The target was an SMI1/KNR4 family protein from Campylobacter, possibly a single domain of it. Its binding site combined an acidic surface with a few nonpolar side chains and stretches of exposed backbone.

Target sequence: MTKNAIKDALKNRLGADIAGDFRVLKEHELVKFNDEAKFVFEGESEILREFYIFADTGTGDLWLVCLDDGKVAFYDHDAGYLCASNLVKFNLDMAGWLEIAEMFGKFETINEPNDEQKSKFKLAVNTMCPQILEIWSI

Starting binder, a 67-residue minibinder: MLTRERFERAFREPFPDREAFRAAVRRVFRDDPELIEFLLSLAEGRYYYDYRYLYRAYRRALRRRAR

Predicted complex (target, then binder):
């Protein structure tokens, strides 16, 4: 998957705050994190040969996509330095990530979700990628 | 577990002082003393006035605990 294909997939969503932990980076942030990584991340330029940073949580965690297979990964900044061993890789492509982000965004607008609303949300997310709710438990 | 909407309604308005914020955290999360301690530590940095940051920090705390 090329960097241009990633940017094209995101162009209508750059800077979108889709859900609490699903914020697509702005154009200048994409440049800063991916092209100027030595000024942002200590010794992390090696990981950016394999991954591209496209989103964050607003609290220091990052969403990345694997350039080799187009699958999404998550970096929890409490895990240590940004390196491959500190990523959680999901069986989920970027289109699926956007759909899951929208599901989270809609669910987050419900003031007091009932059991049916919770079950429908969990089923929808788990159908696409069961790994997500192992970390984002509801 | 709070959604963003429920969290916003609990913490949207600025608190008049630190003690009012601490009381609200203890009231809202009364069954979760570990979360209370974490959120109260944020009050010392005065980050509690931005409920969107508080919601994201709350979500991060839940993710760490789920591990």
């Amino acid at each position: 998957m090329t960097k241009n294909a990633i940017k094209d997939a995101l162009k209508n969503r750059l800077g979108a705050d889709i859900a609490g932990d699903f914020r697509v980076l702005k154009e200048h942030e994409l440049v800063k994190f991916n092209d100027e990584a030595k000024f942002v991340f200590e010794g992390e330029s090696e990981i950016l040969r394999e991954f591209y940073i496209f989103a964050d949580t607003g609290t220091g965690d990052l969403w990345l996509v694997c350039l080799d297979d187009g699958k999404v990964a998550f970096y929890d900044h409490d895990a240590g330095y940004l390196c491959a061993s500190n990523l959680v890789k999901f069986n989920l492509d970027m289109a699926g990530w956007l759909e899951i982000a929208e599901m989270f965004g809609k669910f987050e607008t419900i003031n007091e979700p009932n059991d049916e609303q919770k079950s429908k949300f969990k089923l929808a997310v788990n159908t696409m990628c069961p790994q997500i709710l192992e970390i984002w438990s509801i | 577990m709070l959604t963003r909407e429920r969290f916003e309604r609990a913490f949207r308005e600025p608190f008049p002082d630190r003690e009012a914020f601490r009381a609200a955290v203890r009231r809202v999360f009364r069954d979760d003393p570990e979360l209370i301690e974490f959120l109260l530590s944020l009050a010392e940095g005065r980050y509690y006035y931005d409920y969107r940051y508080l919601y994201r920090a709350y979500r991060r705390a839940l993710r760490r605990r789920a591990r």

The binder's N-terminus and first helix lay along target residues Glu108 to Pro113. Its arginine-rich fifth helix faced the target's Asp17, Asp21, Asp61, His77 and Asp78, reaching as far as Ile135 and Trp136. All structures were computed, and the effects on binding are estimates that have not been tested by experiment. Each design applied binder edits to the parent sequence, meaning the best one so far, and was compared with it.

The first design combined p.Tyr53Leu and p.Arg59Leu in the fifth helix, and predicted binding was reduced. Arg59 had formed a salt bridge with target Asp21, which leucine cannot make, while Tyr53 had no stable target contact. The variant could not be placed reliably on the target, and the effects of the two edits could not be separated.

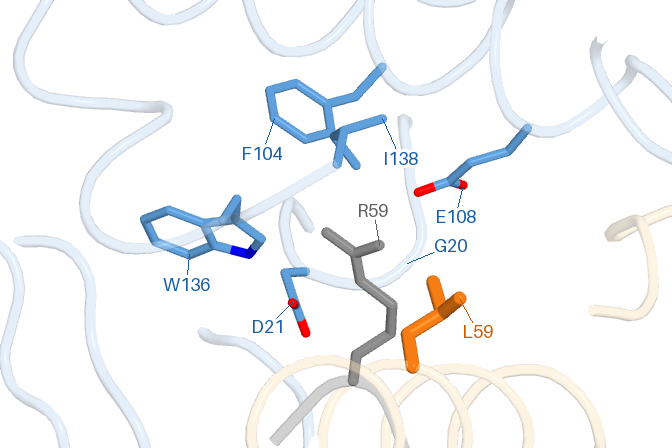
The p.Arg59Leu site near target Gly20 and Asp21, with the old side chain in gray, the new one in orange and target residues in blue. Dashes in these pictures mark polar contacts in a single prediction; the text follows the consensus of the predictions, so the two can differ.

With p.Arg4Ile and p.Arg63Ile, the modelled interface deteriorated. Arg4, in the first helix, had held target Glu108 through a salt bridge and a backbone hydrogen bond. Arg63, in the fifth, had paired with target Asp21 and Asp61 while resting against Ile135 and Trp136. Isoleucine supplies neither charge nor arginine's reach, which may explain why no dependable binding arrangement emerged.

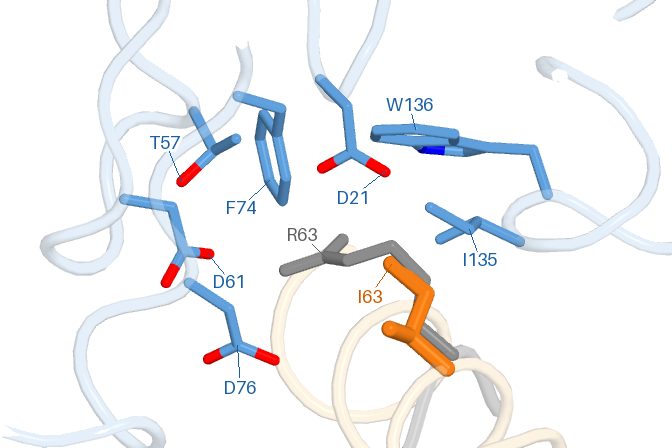
The p.Arg63Ile edit, overlaid on the parent pose, near target Asp21, Asp61, Ile135 and Trp136.

The combination of p.Arg6Gln, p.Arg63Trp and p.Arg64Thr came out behind in the prediction, with an uncertain pose. It removed the charges that had paired Arg6 with target Glu112, Arg63 with Asp21 and Asp61, and Arg64 with Asp78. Tryptophan might suit the target's Ile135 and Trp136, but any such benefit did not offset the combined changes.

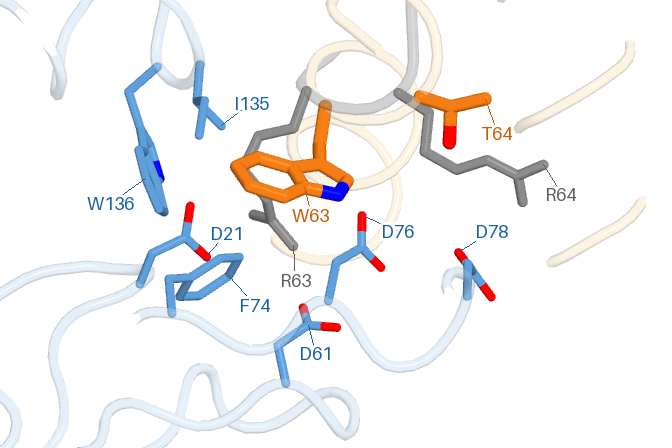
The p.Arg63Trp and p.Arg64Thr edits, overlaid on the parent pose, near target Asp61, Asp78 and Trp136.

The edits p.Leu2Ser, p.Arg9Glu and p.Arg60Lys together produced a predicted loss and left the binder's position unresolved. Leu2 had made no lasting target contact, Arg9 had rested on target Asn111, and Arg60 had hydrogen-bonded to target His77. The lysine conserved charge, whereas Glu9 reversed it near an acidic stretch of the target, a possible source of repulsion.

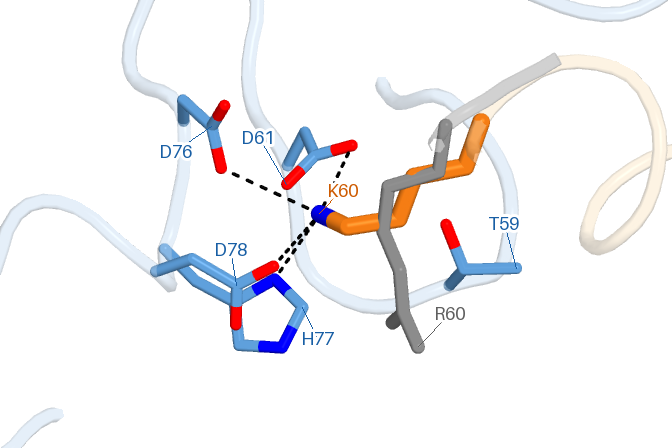
The p.Arg60Lys site beside target Asp61, Asp76, His77 and Asp78.

For p.Arg4His with p.Arg63Leu, predicted affinity was lower. Histidine is short and mostly neutral, a weak substitute in the salt bridge to target Glu108, and leucine cannot pair with target Asp21 or Asp61. As with the isoleucines at these positions, no trustworthy complex resulted, suggesting that at least one of the two arginines mattered.

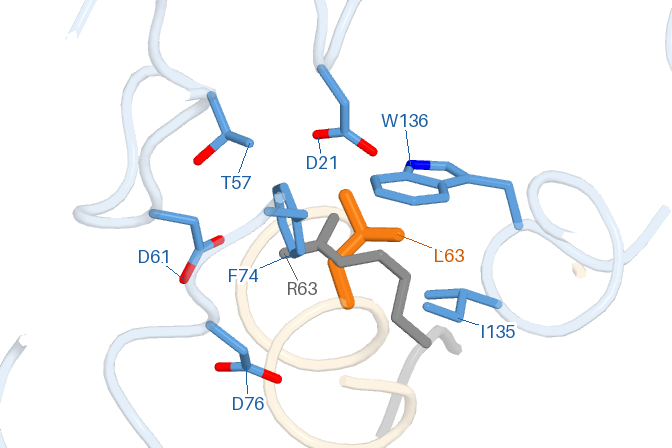
The p.Arg63Leu edit, overlaid on the parent pose, among target Asp21, Asp61, Ile135 and Trp136.

When p.Arg56Ala was paired with p.Arg60Ile, predicted binding was reduced. These fifth-helix arginines had provided a salt bridge to target Asp17 and a hydrogen bond to target His77, respectively. Nonpolar side chains can form neither and probably suited the acidic surroundings poorly, although the pose was too uncertain to show this.

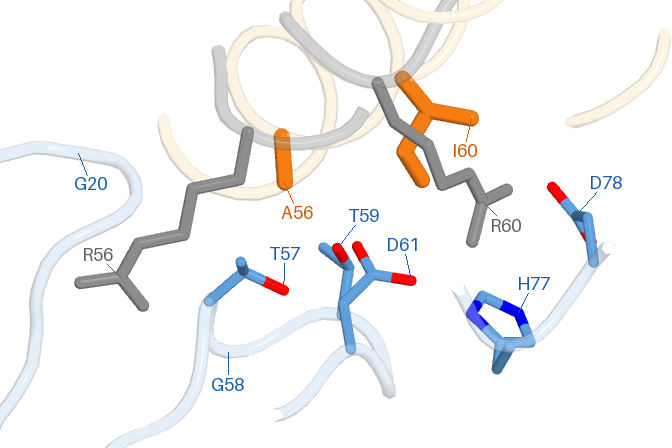
The p.Arg60Ile and p.Arg56Ala edits, overlaid on the parent pose, near target Thr57, Asp61, His77 and Asp78.

A design carrying p.Arg9Leu and p.Tyr53Leu fell behind in the prediction and lacked a well-defined pose. Leucine replaced the arginine lying against the target's polar Asn111. This was also the second setback to include Leu53, raising the possibility that the tyrosine had a role beyond direct contact.

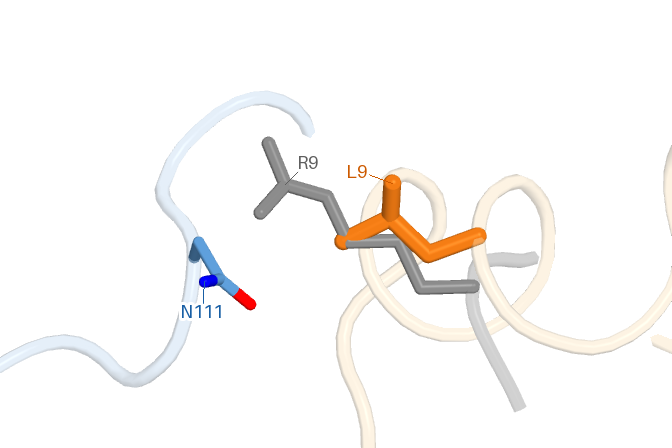
The p.Arg9Leu site next to target Asn111.

With p.Arg59Leu and p.Arg60Lys together, the modelled interface improved. Leu59 gave up the salt bridge to target Asp21 and instead nestled against Gly20 and Asp21. Lys60 exchanged the hydrogen bond to target His77 for salt bridges with Asp61, Asp76 and Asp78, its compact charged tip apparently fitting this cluster well. Neither edit was tested alone, but both had appeared in earlier losses, which therefore probably reflected their companion edits. Both entered the parent sequence.

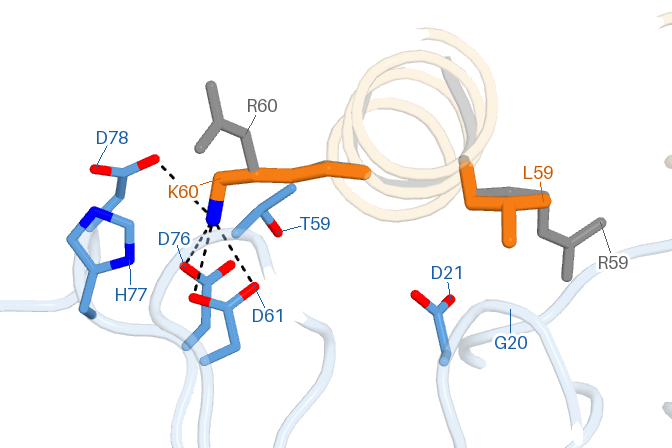
The p.Arg60Lys and p.Arg59Leu edits with target Gly20, Asp21, Asp61, Asp76 and Asp78.

The pair p.Thr3Phe and p.Arg56Lys gave a predicted loss. Thr3, in the N-terminal loop, had fitted against target Glu108, Ile110 and Pro113 and hydrogen-bonded to the backbone of Ile110 and Asn111. Phe3 kept no stable contact, and the binder's Met1 lost target Ile138 while its Glu5 lost Thr109 and the backbone bond to Glu108. Lys56 retained the salt bridge to target Asp17 and added hydrogen bonds to the backbone of Gly20 and Thr57, so the bulky phenylalanine was the likelier cause.

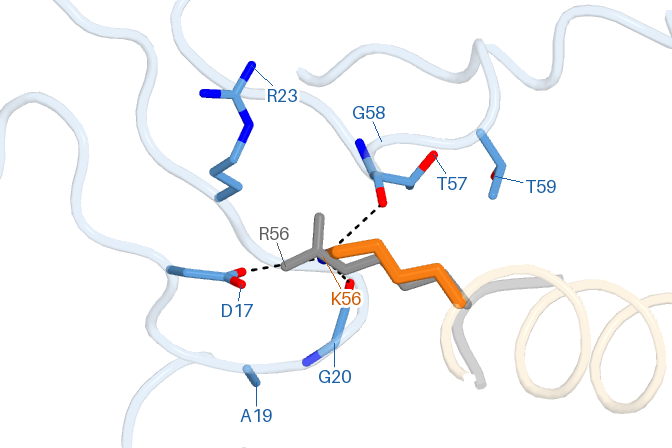
The p.Arg56Lys site near target Asp17, Gly20 and Thr57.

Introducing p.Arg6Ala and p.Leu42Ala yielded a predicted gain, and both edits were carried forward. Ala6 still touched target Asn111 but lost the arginine's salt bridge to Glu112, so that pairing appeared dispensable. Position 42, in the third helix, had no regular target contact before or after. The contacts did not explain the gain.

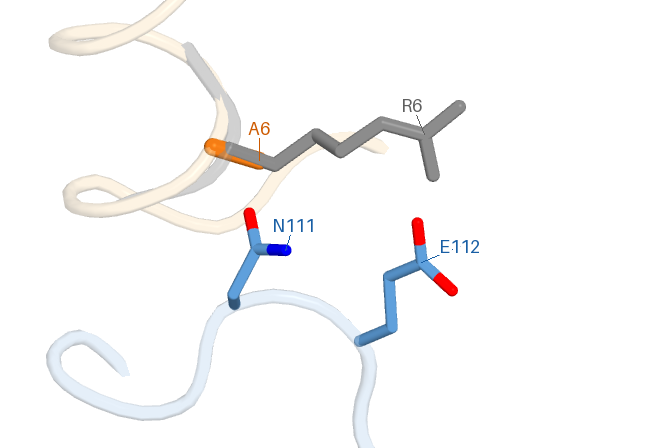
The p.Arg6Ala site beside target Asn111 and Glu112.

The single edit p.Tyr53Arg sharply lowered predicted affinity. In the current parent, Tyr53 lay against target Thr59, whereas the arginine variant had no reliable placement. Added positive charge was thus not automatically favorable on this acidic target. Given the earlier leucine variants, the aromatic ring may have supported local packing or the binder's own fold.

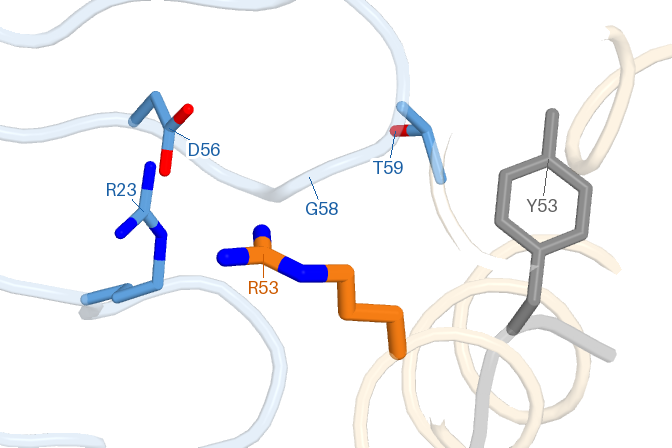
The p.Tyr53Arg site near target Arg23, Asp56, Gly58 and Thr59.

Combining p.Met1Val with p.Arg56Glu caused a large predicted loss, with no credible pose. Valine shortened the side chain that had reached target Ile138. Glutamate put a negative charge where Arg56 had paired with target Asp17, making repulsion a plausible contributor, though the edits were not separated.

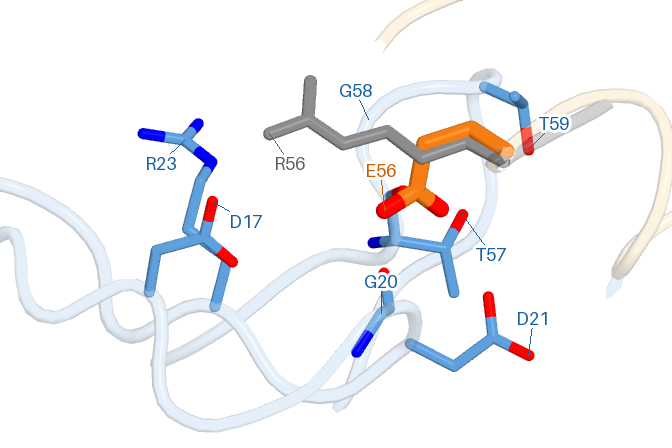
The p.Arg56Glu edit, overlaid on the parent pose, near target Asp17, Asp21 and Arg23.

After p.Leu59Pro and p.Ala66Leu, the modelled interface deteriorated severely. Leu59 had covered target Gly20 and Asp21, and Ala66 had sat against target Ile135. Proline lacks the backbone hydrogen needed within a helix and may have distorted the fifth helix, while the larger Leu66 may have crowded Ile135. The model was too uncertain to distinguish these explanations.

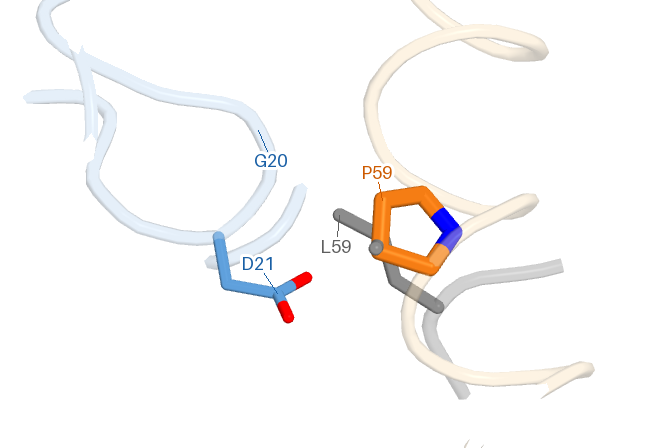
The p.Leu59Pro site beside target Gly20 and Asp21.

On its own, p.Ala57Trp came out ahead in the prediction and joined the parent sequence. Ala57, in the fifth helix, had only grazed target Thr59, while the broad indole ring of Trp57 settled against it. The binder's Tyr53 lost its own contact with Thr59, suggesting that tryptophan took over this patch and covered it more effectively.

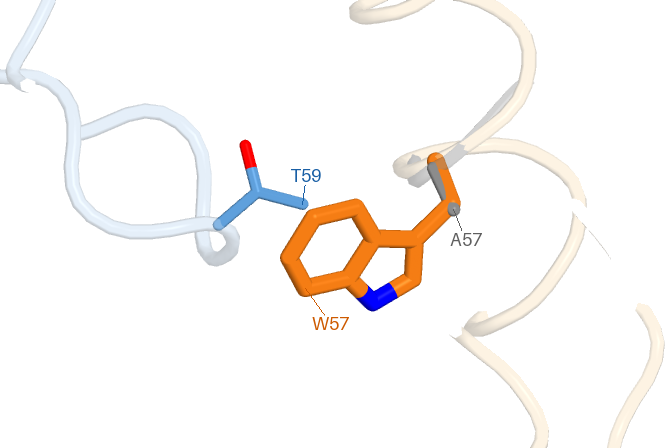
The p.Ala57Trp edit next to target Thr59.

With p.Ala20Glu and p.Tyr53Leu, predicted binding was greatly reduced and the pose became doubtful. Neither Ala20, in the second helix, nor Tyr53 had a persistent target contact in this parent, so lost contacts offered no explanation. Every design replacing Tyr53 had now fallen behind, consistent with a structural role, although Glu20 may also have contributed.

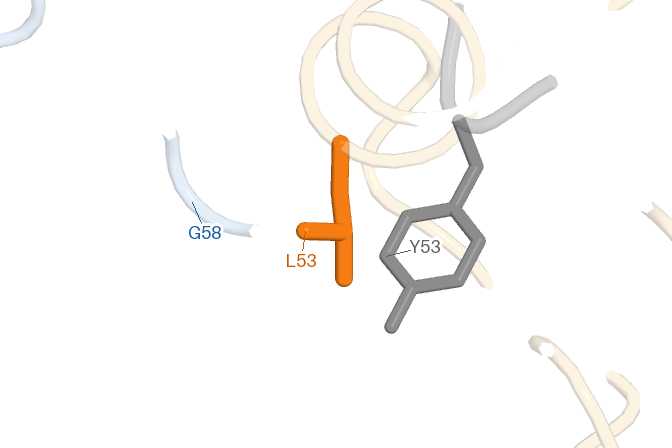
The p.Tyr53Leu site near target Gly58.

The edits p.Thr3Val and p.Arg4Tyr left the design far behind in the prediction, without a dependable pose. Valine resembles threonine in shape but lacks the hydroxyl suited to bonding with the target backbone at Ile110 and Asn111. Tyrosine removed the charge that had paired with target Glu108. Either change could have loosened the binder's N-terminal attachment.

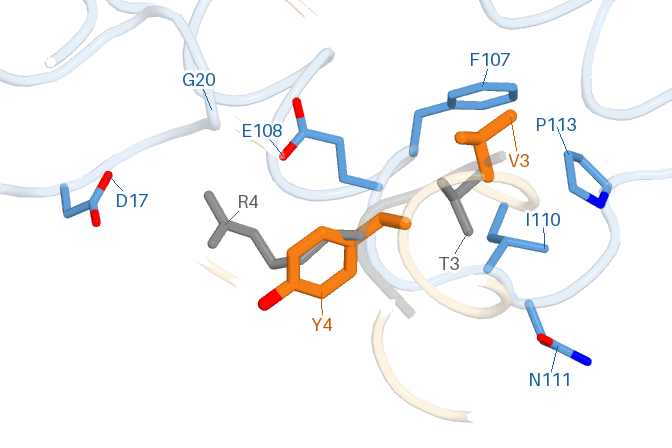
The p.Thr3Val and p.Arg4Tyr edits, overlaid on the parent pose, near target Glu108, Ile110, Asn111 and Pro113.

With p.Arg22Glu alone, predicted binding was essentially unchanged, and the parent sequence was retained. Neither side chain at this second-helix position engaged the target, which probably explains why a charge reversal was tolerated.

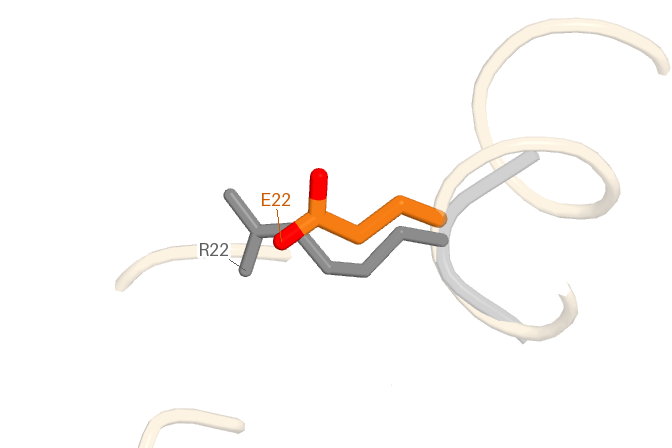
The p.Arg22Glu site, with no target residue close enough to be drawn.

Combining p.Phe15Ala, p.Arg22Glu and p.Gly45Glu raised predicted affinity, and all three were kept. These positions, in a loop, the second helix and the fourth helix, had no sustained target contact before or after, so the interface did not account for the gain. Since Glu22 alone had been neutral, the other edits were probably involved. Glutamate favors helices more than glycine does and may have steadied the fold.

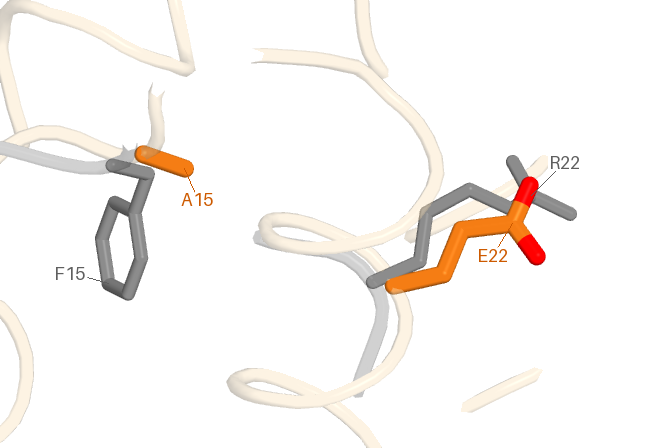
The p.Phe15Ala and p.Arg22Glu sites, with no target residue close enough to be drawn.

The set p.Ala6Glu, p.Leu59Met and p.Arg63Ser brought a large predicted loss and an unresolved pose. Ala6 had only brushed target Asn111, and glutamate added negative charge near Glu112. Methionine kept a nonpolar side chain where Leu59 had met target Gly20 and Asp21. Serine could reproduce neither Arg63's salt bridges to target Asp21 and Asp61 nor its reach to Ile135 and Trp136, making it a likely but unproven contributor.

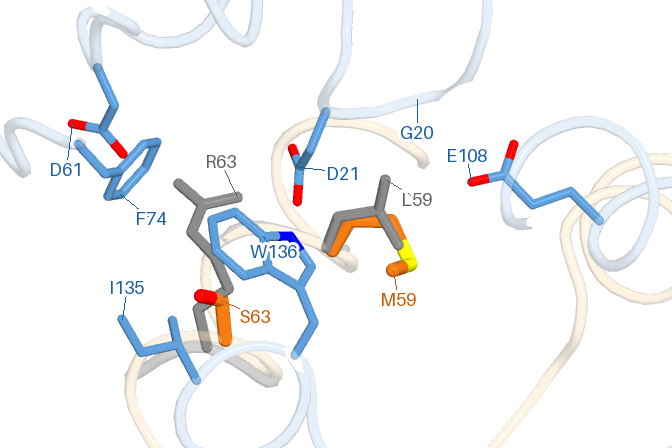
The p.Arg63Ser and p.Leu59Met edits, overlaid on the parent pose, near target Gly20, Asp21, Asp61 and Trp136.

The best design overall carried p.Arg6Ala, p.Phe15Ala, p.Arg22Glu, p.Leu42Ala, p.Gly45Glu, p.Ala57Trp, p.Arg59Leu and p.Arg60Lys. Its predicted binding was far better than that of the starting binder, and its interface was modelled with confidence.

Final sequence: MLTREAFERAFREPAPDREAFEAAVRRVFRDDPELIEFLLSAAEERYYYDYRYLYRWYLKALRRRAR

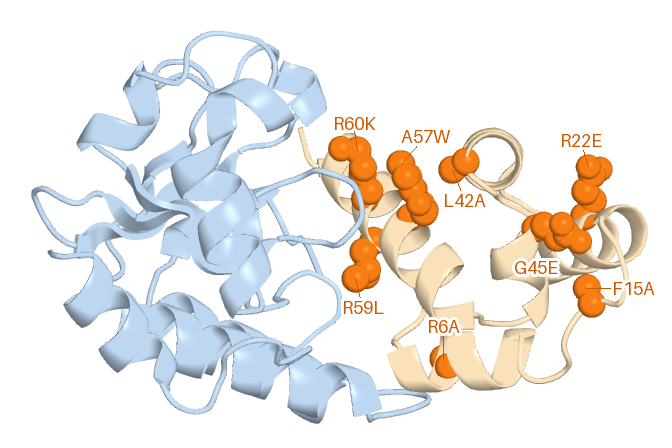
The final complex, with the target in pale blue, the binder in pale orange and side chains that differ from the start as orange spheres.

Overall, the predictions favored a fifth helix presenting well-placed positive charges to the target's aspartates: Arg56 to Asp17, Lys60 to Asp61, Asp76 and Asp78, and Arg63 to Asp21 and Asp61, with the terminal Arg67 also reaching Asp76. Arg63 additionally lay against target Ile135 and Trp136, and every design replacing it fell behind, though always alongside other edits. Between these charges, the models favored nonpolar packing, with Trp57 on target Thr59 and Leu59 on Gly20 and Asp21.

The other attachment depended on a close fit to target residues Glu108 to Pro113. Here the predictions favored a small, hydrogen-bonding Thr3, with Arg4 and Glu5 bonding through their backbones to target Glu108 and Tyr55 also hydrogen-bonding to that residue. Met1 rested on target Ile138 and Arg9 on Asn111, while alanine sufficed at binder position 6.

The predictions argued against replacing Tyr53, despite its lack of a stable final contact. With less certainty, because the edits came in combinations, they also disfavored replacing Thr3 or Arg4, removing the positive charge at binder positions 56, 60 or 63, placing glutamate at 6, 9 or 56, and putting proline within the fifth helix.